User: The target is phosphoribosylglycinamide formyltransferase 1 from Chloroflexota.

Target sequence: MTLELGWLTAGRGPGSRGMFEGVLAAIDDGSLDARISFVFMHRERGEGEASDAFMDLASSRGIPVESLSSSRFREEHGGDFATHRAEYDARVLERLRPHAADLCVLAGYLLIMSPALTHAYRFVNLHPALPDGPVGLWQEVIWELIEAGARESGATVLLVTDELDKGPRIAYARFPIVGPPFDALRARGDALRAQGEAQPLFAAVREAGLRREPLLLTETLKALARGGVAVRDERVVDASGAPIEPRDLTAAVEAALG

Starting nanobody: QVQLQESGGGLVQPGSSLRLSCAASGFTFSDYDMAWVRQAPGKGPEWVSSIQRNEIFIWYATSVKGRFSISRDNPSKTLYLQMNSLRPEDSAVYYCARYPPNQGPTEIDYRGQGTQVTVSS

Predicted complex (target, then binder):
Amino acid sequence: MTLELGWLTAGRGPGSRGMFEGVLAAIDDGSLDARISFVFMHRERGEGEASDAFMDLASSRGIPVESLSSSRFREEHGGDFATHRAEYDARVLERLRPHAADLCVLAGYLLIMSPALTHAYRFVNLHPALPDGPVGLWQEVIWELIEAGARESGATVLLVTDELDKGPRIAYARFPIVGPPFDALRARGDALRAQGEAQPLFAAVREAGLRREPLLLTETLKALARGGVAVRDERVVDASGAPIEPRDLTAAVEAALG
Amino acid sequence: QVQLQESGGGLVQPGSSLRLSCAASGFTFSDYDMAWVRQAPGKGPEWVSSIQRNEIFIWYATSVKGRFSISRDNPSKTLYLQMNSLRPEDSAVYYCARYPPNQGPTEIDYRGQGTQVTVSS
């Protein structure tokens, strides 16, 4: 039975693009028995070149694209998106209802979801940290790891619930942030948060994650489609329904890197 | 025509088990998420459990977690509810229900006529 996927994004960065392309490639080569039924964008055409290109890619594949600008919605509400989040999410829900989905992938979706969405659909998100790693935006995660002198990072696919980044961890992959090129970059001097995303150690950690995140997402979707891992309420289970730890997909991800 | 027919209800003592079945016809059963809903006398409908068409996601109401187990057999077009450790408050008419094919457990579009479960000493 083909897994029907919804895809929600801003389509803004190379990470979100890479995840979408990686899943499409796995569908095309038959290794993932799935179909992307629709794309929802919280950006509309004309709001950014990368987002426009993402819409064009989806359309070129015959994938329906729904959109509702969060920026315009924020402006229409005096810049106060958070107070009106439930109204925005209700409009999103209406755009999703016509489309089939067994689950929805958040991949570069930049908004906090209200219960109206999280109770209506099954959303999975990729978080750029290990299962027990830092929470928050990917920039904050990387800075916390650097400041802590961490020796590894990772990525995790999790079920979205009412609590931000607190849902069940489904699968993860690890990667080192010591050794080449990291040790040499640390030796150049202290990485400081004020240096921003262009700081060389930060950029290297981000690049290592960006290479692996699409592969982790694809391998996680394969595991779900094959029935080897499932979700019961807020617990990850095996095919027999027995609770399990999050699936360690590090070996599969590293093999796919080649 | 969509048809859902429940069976397996009855009168049992507290602590007993029952297995409910729901035979589905008139639609492609394997394309649809399914649920059990119950209604006690004088009360509104209460959602009990849902199961996705591919069984990736299963949910239970807090009142039945650990005691009830939903399952499905797509080849035989049958939905099941295994009810263990039954309590008097589980007494209700139990309905097999179908969701629309395009989203999770937000609104059912069909339900059967129900089967009565009565738990009393």

Every structure and binding outcome here comes from a prediction of the interface, not a measurement.

Numbering each chain sequentially, what do the binder replacements F57E and G104N do?

Reply: F57 in CDR2 nestles among target L103, R122, L159 and V231, while G104 in CDR3 grazes target A120 and Y121. Predicted affinity is much lower, and no reliable pose emerges. Burying a charge in a largely hydrophobic patch is a likely cost, though G104N may contribute.

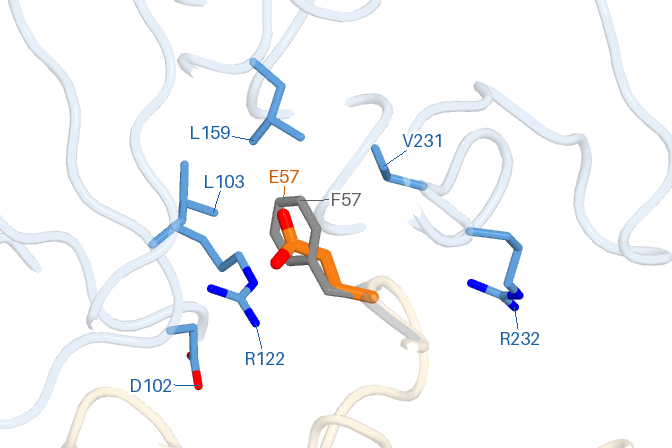
F57E overlaid on the earlier pose near target L103, R122, L159 and V231, with the old side chain gray, the new one orange and target residues blue. Only one of the repeated predictions is pictured each time, with dashes for its possible hydrogen bonds; only those that persist from model to model count as bonds in the text.

User: What about R53N with P105M?

Reply: R53 in CDR2 rests against target M1, hydrogen-bonds to the T2 backbone and forms a salt bridge with D102. P105 in CDR3 skims target A120. The modelled interaction gets much weaker, and the binder cannot be placed with confidence. Short, neutral asparagine probably cannot supply arginine's reach or charge, and losing proline may also loosen CDR3.

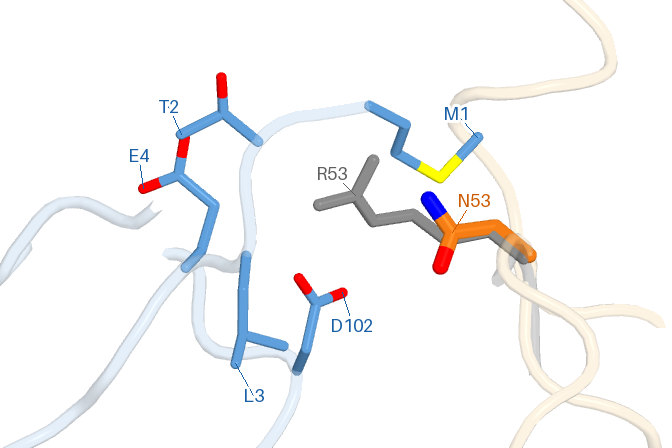
R53N overlaid on the earlier pose, near target M1, T2 and D102.

User: And P101L with Q103R?

Reply: Both lie in CDR3, where P101 brushes target A100 and Q103 leans on target R97. Predicted affinity is higher, making this variant the current lead. L101 still only brushes A100, but R103 hydrogen-bonds to the target's A101 backbone and forms a salt bridge with D102. Those bonds plausibly help, although neither replacement is tested alone.

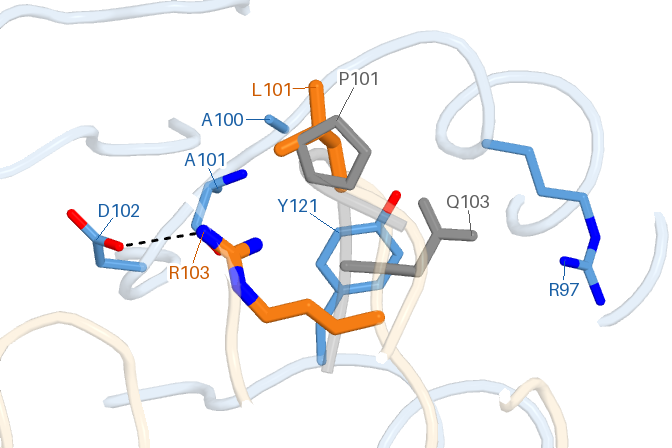
Q103R and P101L beside target R97, A100, A101 and D102.

User: What happens on adding E55G and G104P?

Reply: E55 in CDR2 hydrogen-bonds through its backbone to target R232, and G104 lightly contacts target A120. The modelled interaction gets weaker, so neither is kept. P104 settles against A120, but G55 merely grazes target A230. Binder positions 55 and 56 lose their backbone bonds to R232, and binder N102 loses its bond to target R97. Glycine's flexibility may unsettle CDR2.

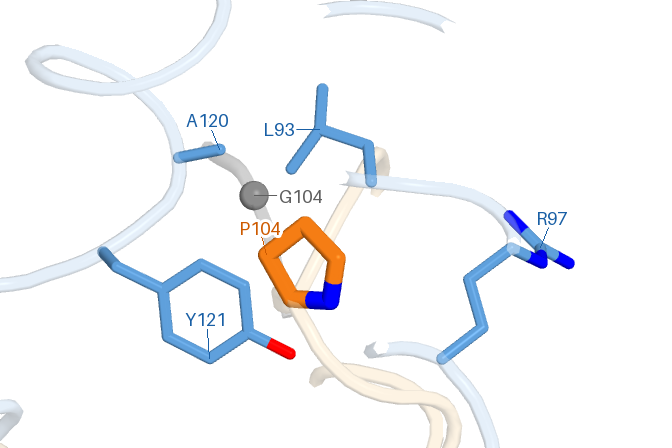
G104P near target A120 and Y121, with the old binder overlaid on the new pose.

User: How do I58H and W59Y fare?

Reply: In CDR2, I58 pairs backbone to backbone with target V231 and D233 and lies against R232, while W59 contacts target R122 and D233. Predicted affinity is far lower than the current lead's, with no dependable pose. Both new residues are more polar, which may undermine the packing around that backbone pairing.

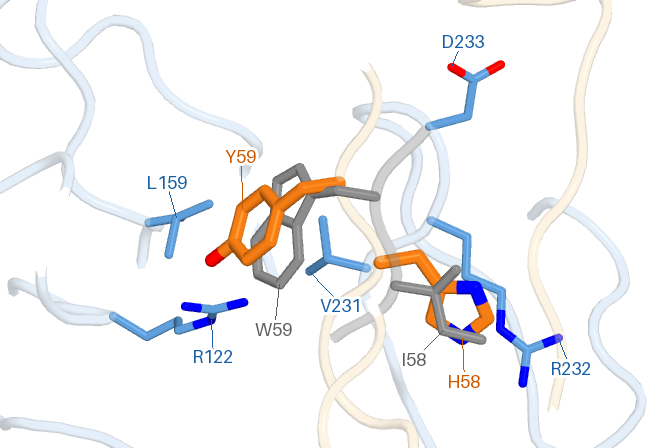
I58H and W59Y beside target R122, V231, R232 and D233.

User: Suppose the replacements are R53L and I58L?

Reply: R53 engages target M1, T2 and D102, and I58 runs along target V231 to D233. The result is a much weaker modelled interaction whose geometry is uncertain. Leucine cannot form the salt bridge at 53, a likely cost, and its different branching may fit less well at 58.

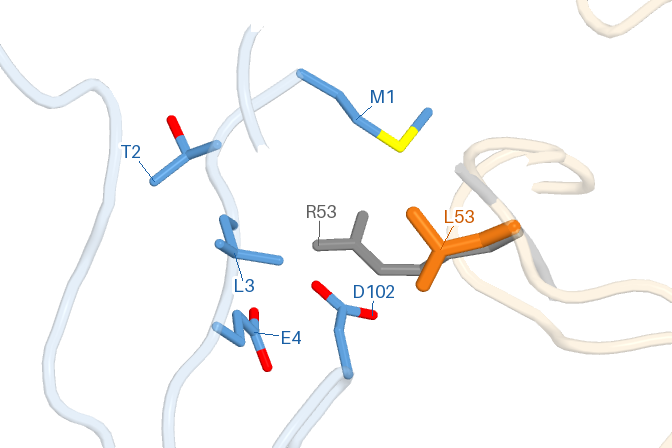
R53L overlaid on the earlier pose, near target M1, T2 and D102.

User: What comes of E55I with L101Q?

Reply: E55 has its backbone bond to target R232, and L101 just reaches target A100. Predicted affinity is lower. Yet I55 keeps that bond and Q101 keeps the faint contact, so the contacts do not explain the drop.

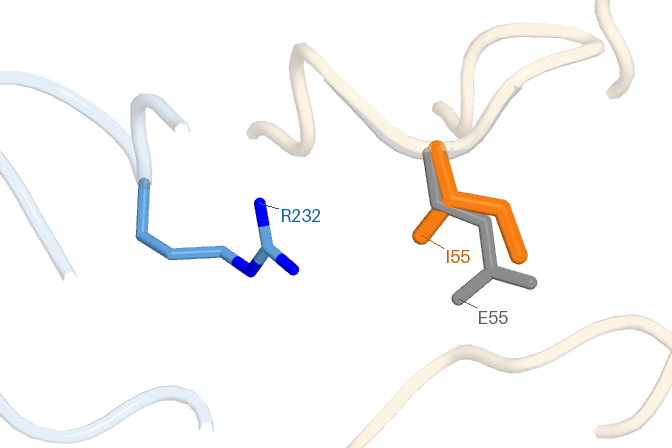
E55I beside target R232.

User: And R53Y with L101I?

Reply: R53 links target M1 and T2 with acidic D102, while L101 sits at the edge of target A100. The modelled interaction becomes far weaker, leaving no trustworthy placement. Tyrosine offers bulk without positive charge, which seems a likelier cause than the modest change at 101.

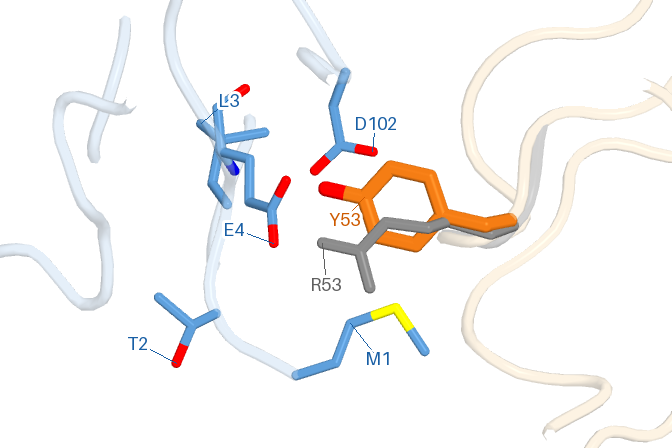
R53Y overlaid on the earlier pose, near target M1, T2 and D102.

User: What about D33N with G104P?

Reply: D33 in CDR1 has no persistent target contact, and G104 grazes target A120. Predicted affinity is much higher, and this variant becomes the current lead, retaining P101L and Q103R.

N33 also lacks a persistent contact, but P104 presses against A120 and binder L101 now sits against target A100 and A101, while binder Q52 loses its packing with target D102. Proline may stiffen CDR3 in a useful shape, and removing D33's charge may ease the approach to acidic D102. G104P also appears in the weaker variant with E55G, so either E55G masks its benefit there or D33N matters greatly here.

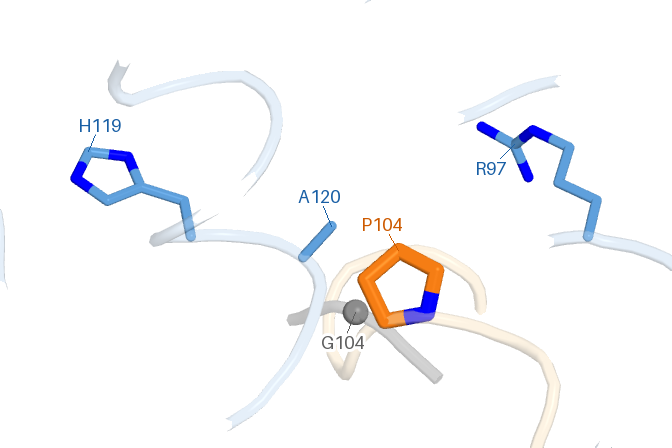
G104P beside target R97, H119 and A120.

User: From there, what do I58Y and R103E do?

Reply: I58 pairs with target V231 and D233. In the current lead, R103 hydrogen-bonds to the backbone of target R97, close to its positive charge. The modelled interaction gets much weaker. Y58 keeps the pairing and adds contact with target V237, and binder Y60 gains contact with target R232. E103 forms a salt bridge with R97, but binder E107 loses its own. The new bridge may simply displace the old one, though the contacts do not explain so large a loss.

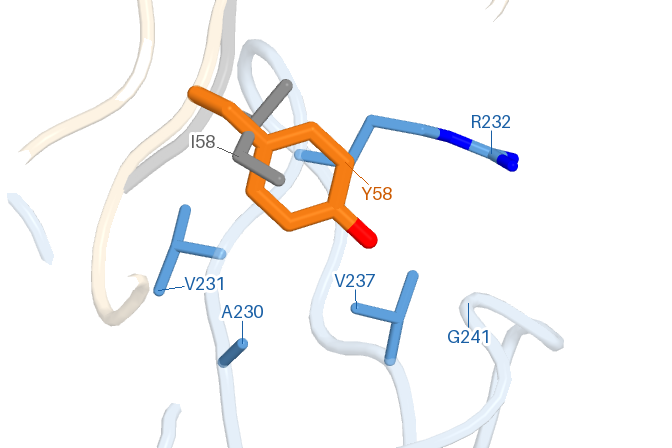
I58Y beside target V231, R232 and V237.

User: How does R53Y do alongside I56F?

Reply: R53 contacts target M1, T2 and D102, while I56 in CDR2 touches target L224 and pairs with the V231 backbone. Predicted affinity comes out far lower, without a credible pose. Losing the salt bridge is again a plausible cause, and phenylalanine may crowd L224.

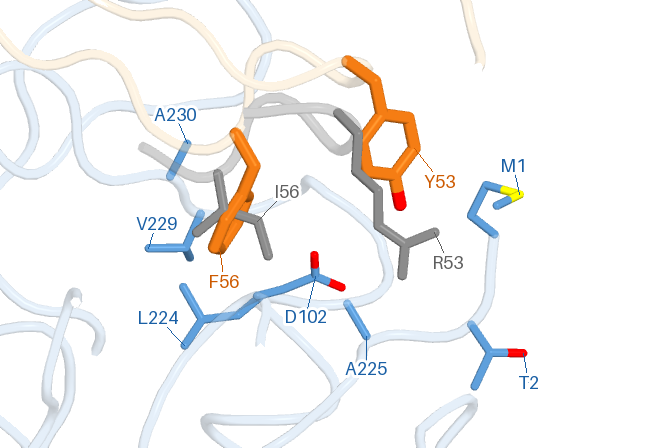
I56F and R53Y near target M1, T2, D102 and L224.

User: What follows from W59P and L101G?

Reply: W59 lies against target R122, and L101 against target E4, A100 and A101. This variant has much lower predicted affinity. P59 hardly reaches R122, and G101 has no lasting contact. Binder N102 trades its bond to target R97 for bonds to E4 and A101, and binder E107 loses its salt bridge. The new bonds apparently cannot offset the loss of two large side chains, and proline may also strain the strand.

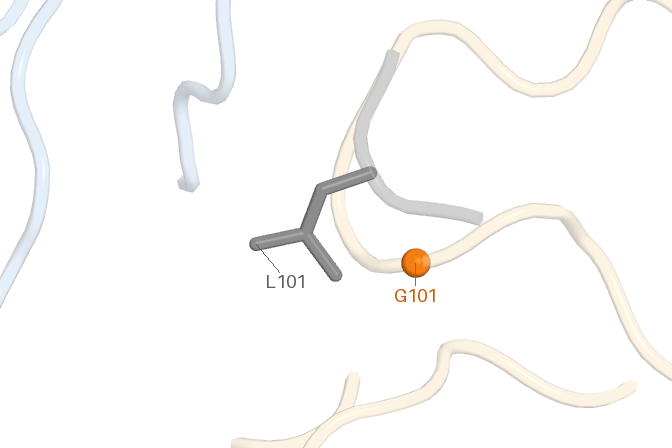
L101G with the old binder overlaid on the new pose and no target residue near enough to draw.

User: And R53I with I58V?

Reply: R53 bonds to target T2 and D102, and I58 lines target V231 to D233. The modelled interaction is much weaker, and the binder's position is unresolved. Valine retains isoleucine's strand-friendly branching, so suspicion falls mainly on the lost arginine, without proof.

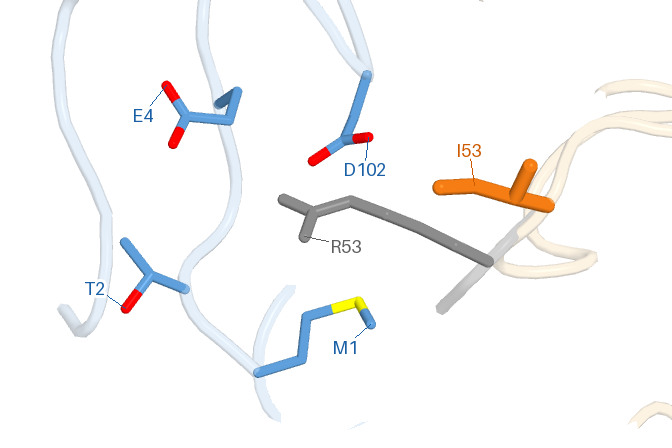
R53I near target M1, T2, E4 and D102.

User: What about I58R with N102R?

Reply: I58 rests against target R232. N102 in CDR3 contacts target R97, hydrogen-bonds to its backbone, and uses its own backbone to bond to target Y121. Predicted affinity ends up far lower. R58 preserves the backbone pairing but puts positive charge beside R232, while R102 touches target R97, P98 and H99 without either hydrogen bond. Repulsion and lost bonds could both contribute.

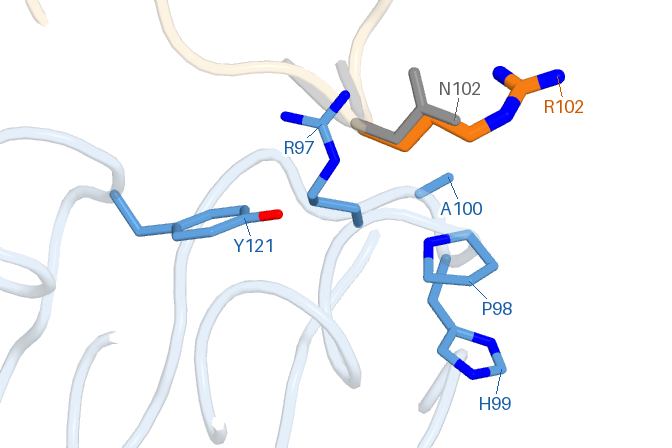
N102R beside target R97, P98, H99 and Y121.

User: How do I56T and N102D fare?

Reply: I56 meets target L224 and V231, and N102 bonds to target R97 and Y121. The modelled interaction gets far weaker, with no pose reliable enough to interpret. Threonine probably offers L224 less hydrophobic surface, and aspartate's side chain cannot donate a hydrogen bond to a backbone carbonyl as asparagine's can.

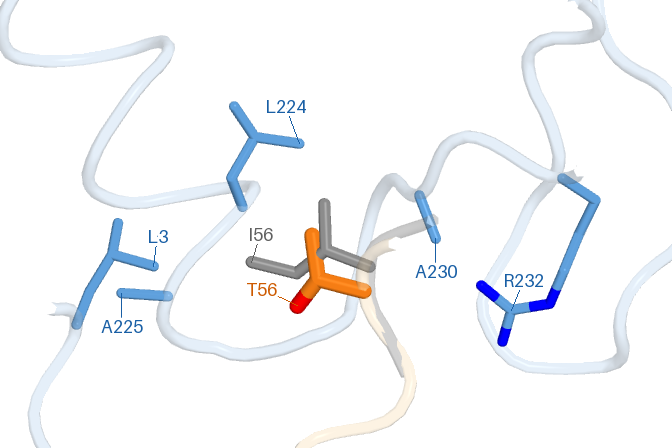
I56T near target L3, L224 and A230.

User: Which design is best overall, and what does this target want from a binder?

Reply: The best is the current lead, carrying D33N, P101L, Q103R and G104P. Its predicted affinity is much higher than the starting nanobody's, and its interface is confidently modelled.

Final sequence: QVQLQESGGGLVQPGSSLRLSCAASGFTFSDYNMAWVRQAPGKGPEWVSSIQRNEIFIWYATSVKGRFSISRDNPSKTLYLQMNSLRPEDSAVYYCARYPLNRPPTEIDYRGQGTQVTVSS

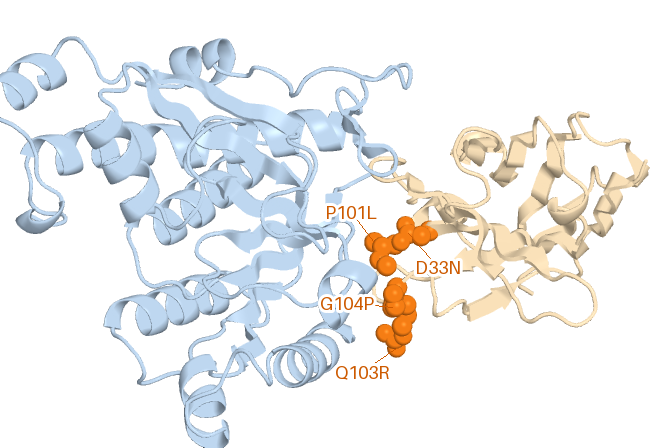
The final complex, with the target pale blue, the binder pale orange and side chains that differ from the start as orange spheres.

The predictions favor preserving CDR2. Binder I56 and I58 pair with the target backbone at V231 and D233, F57 covers the patch around target L103, L159 and V231, and W59 lies against target R122. These positions appear to want branched hydrophobic side chains at 56 and 58 and large aromatics at 57 and 59. Position 53 favors a long, positive arginine that reaches target T2 and D102.

In CDR3, the predictions favor leucine at 101 against target A100 and A101, a hydrogen-bonding asparagine at 102, arginine at 103, proline at 104 against target A120, and acidic E107 paired with target R97. Neutral asparagine at 33 in CDR1 accompanies them.

They argue against removing the charge at 53, adding charge at 57 or 58, placing glycine at 55 or 101, or putting proline at 59. Because every variant pairs two replacements, these preferences for individual positions remain inferences.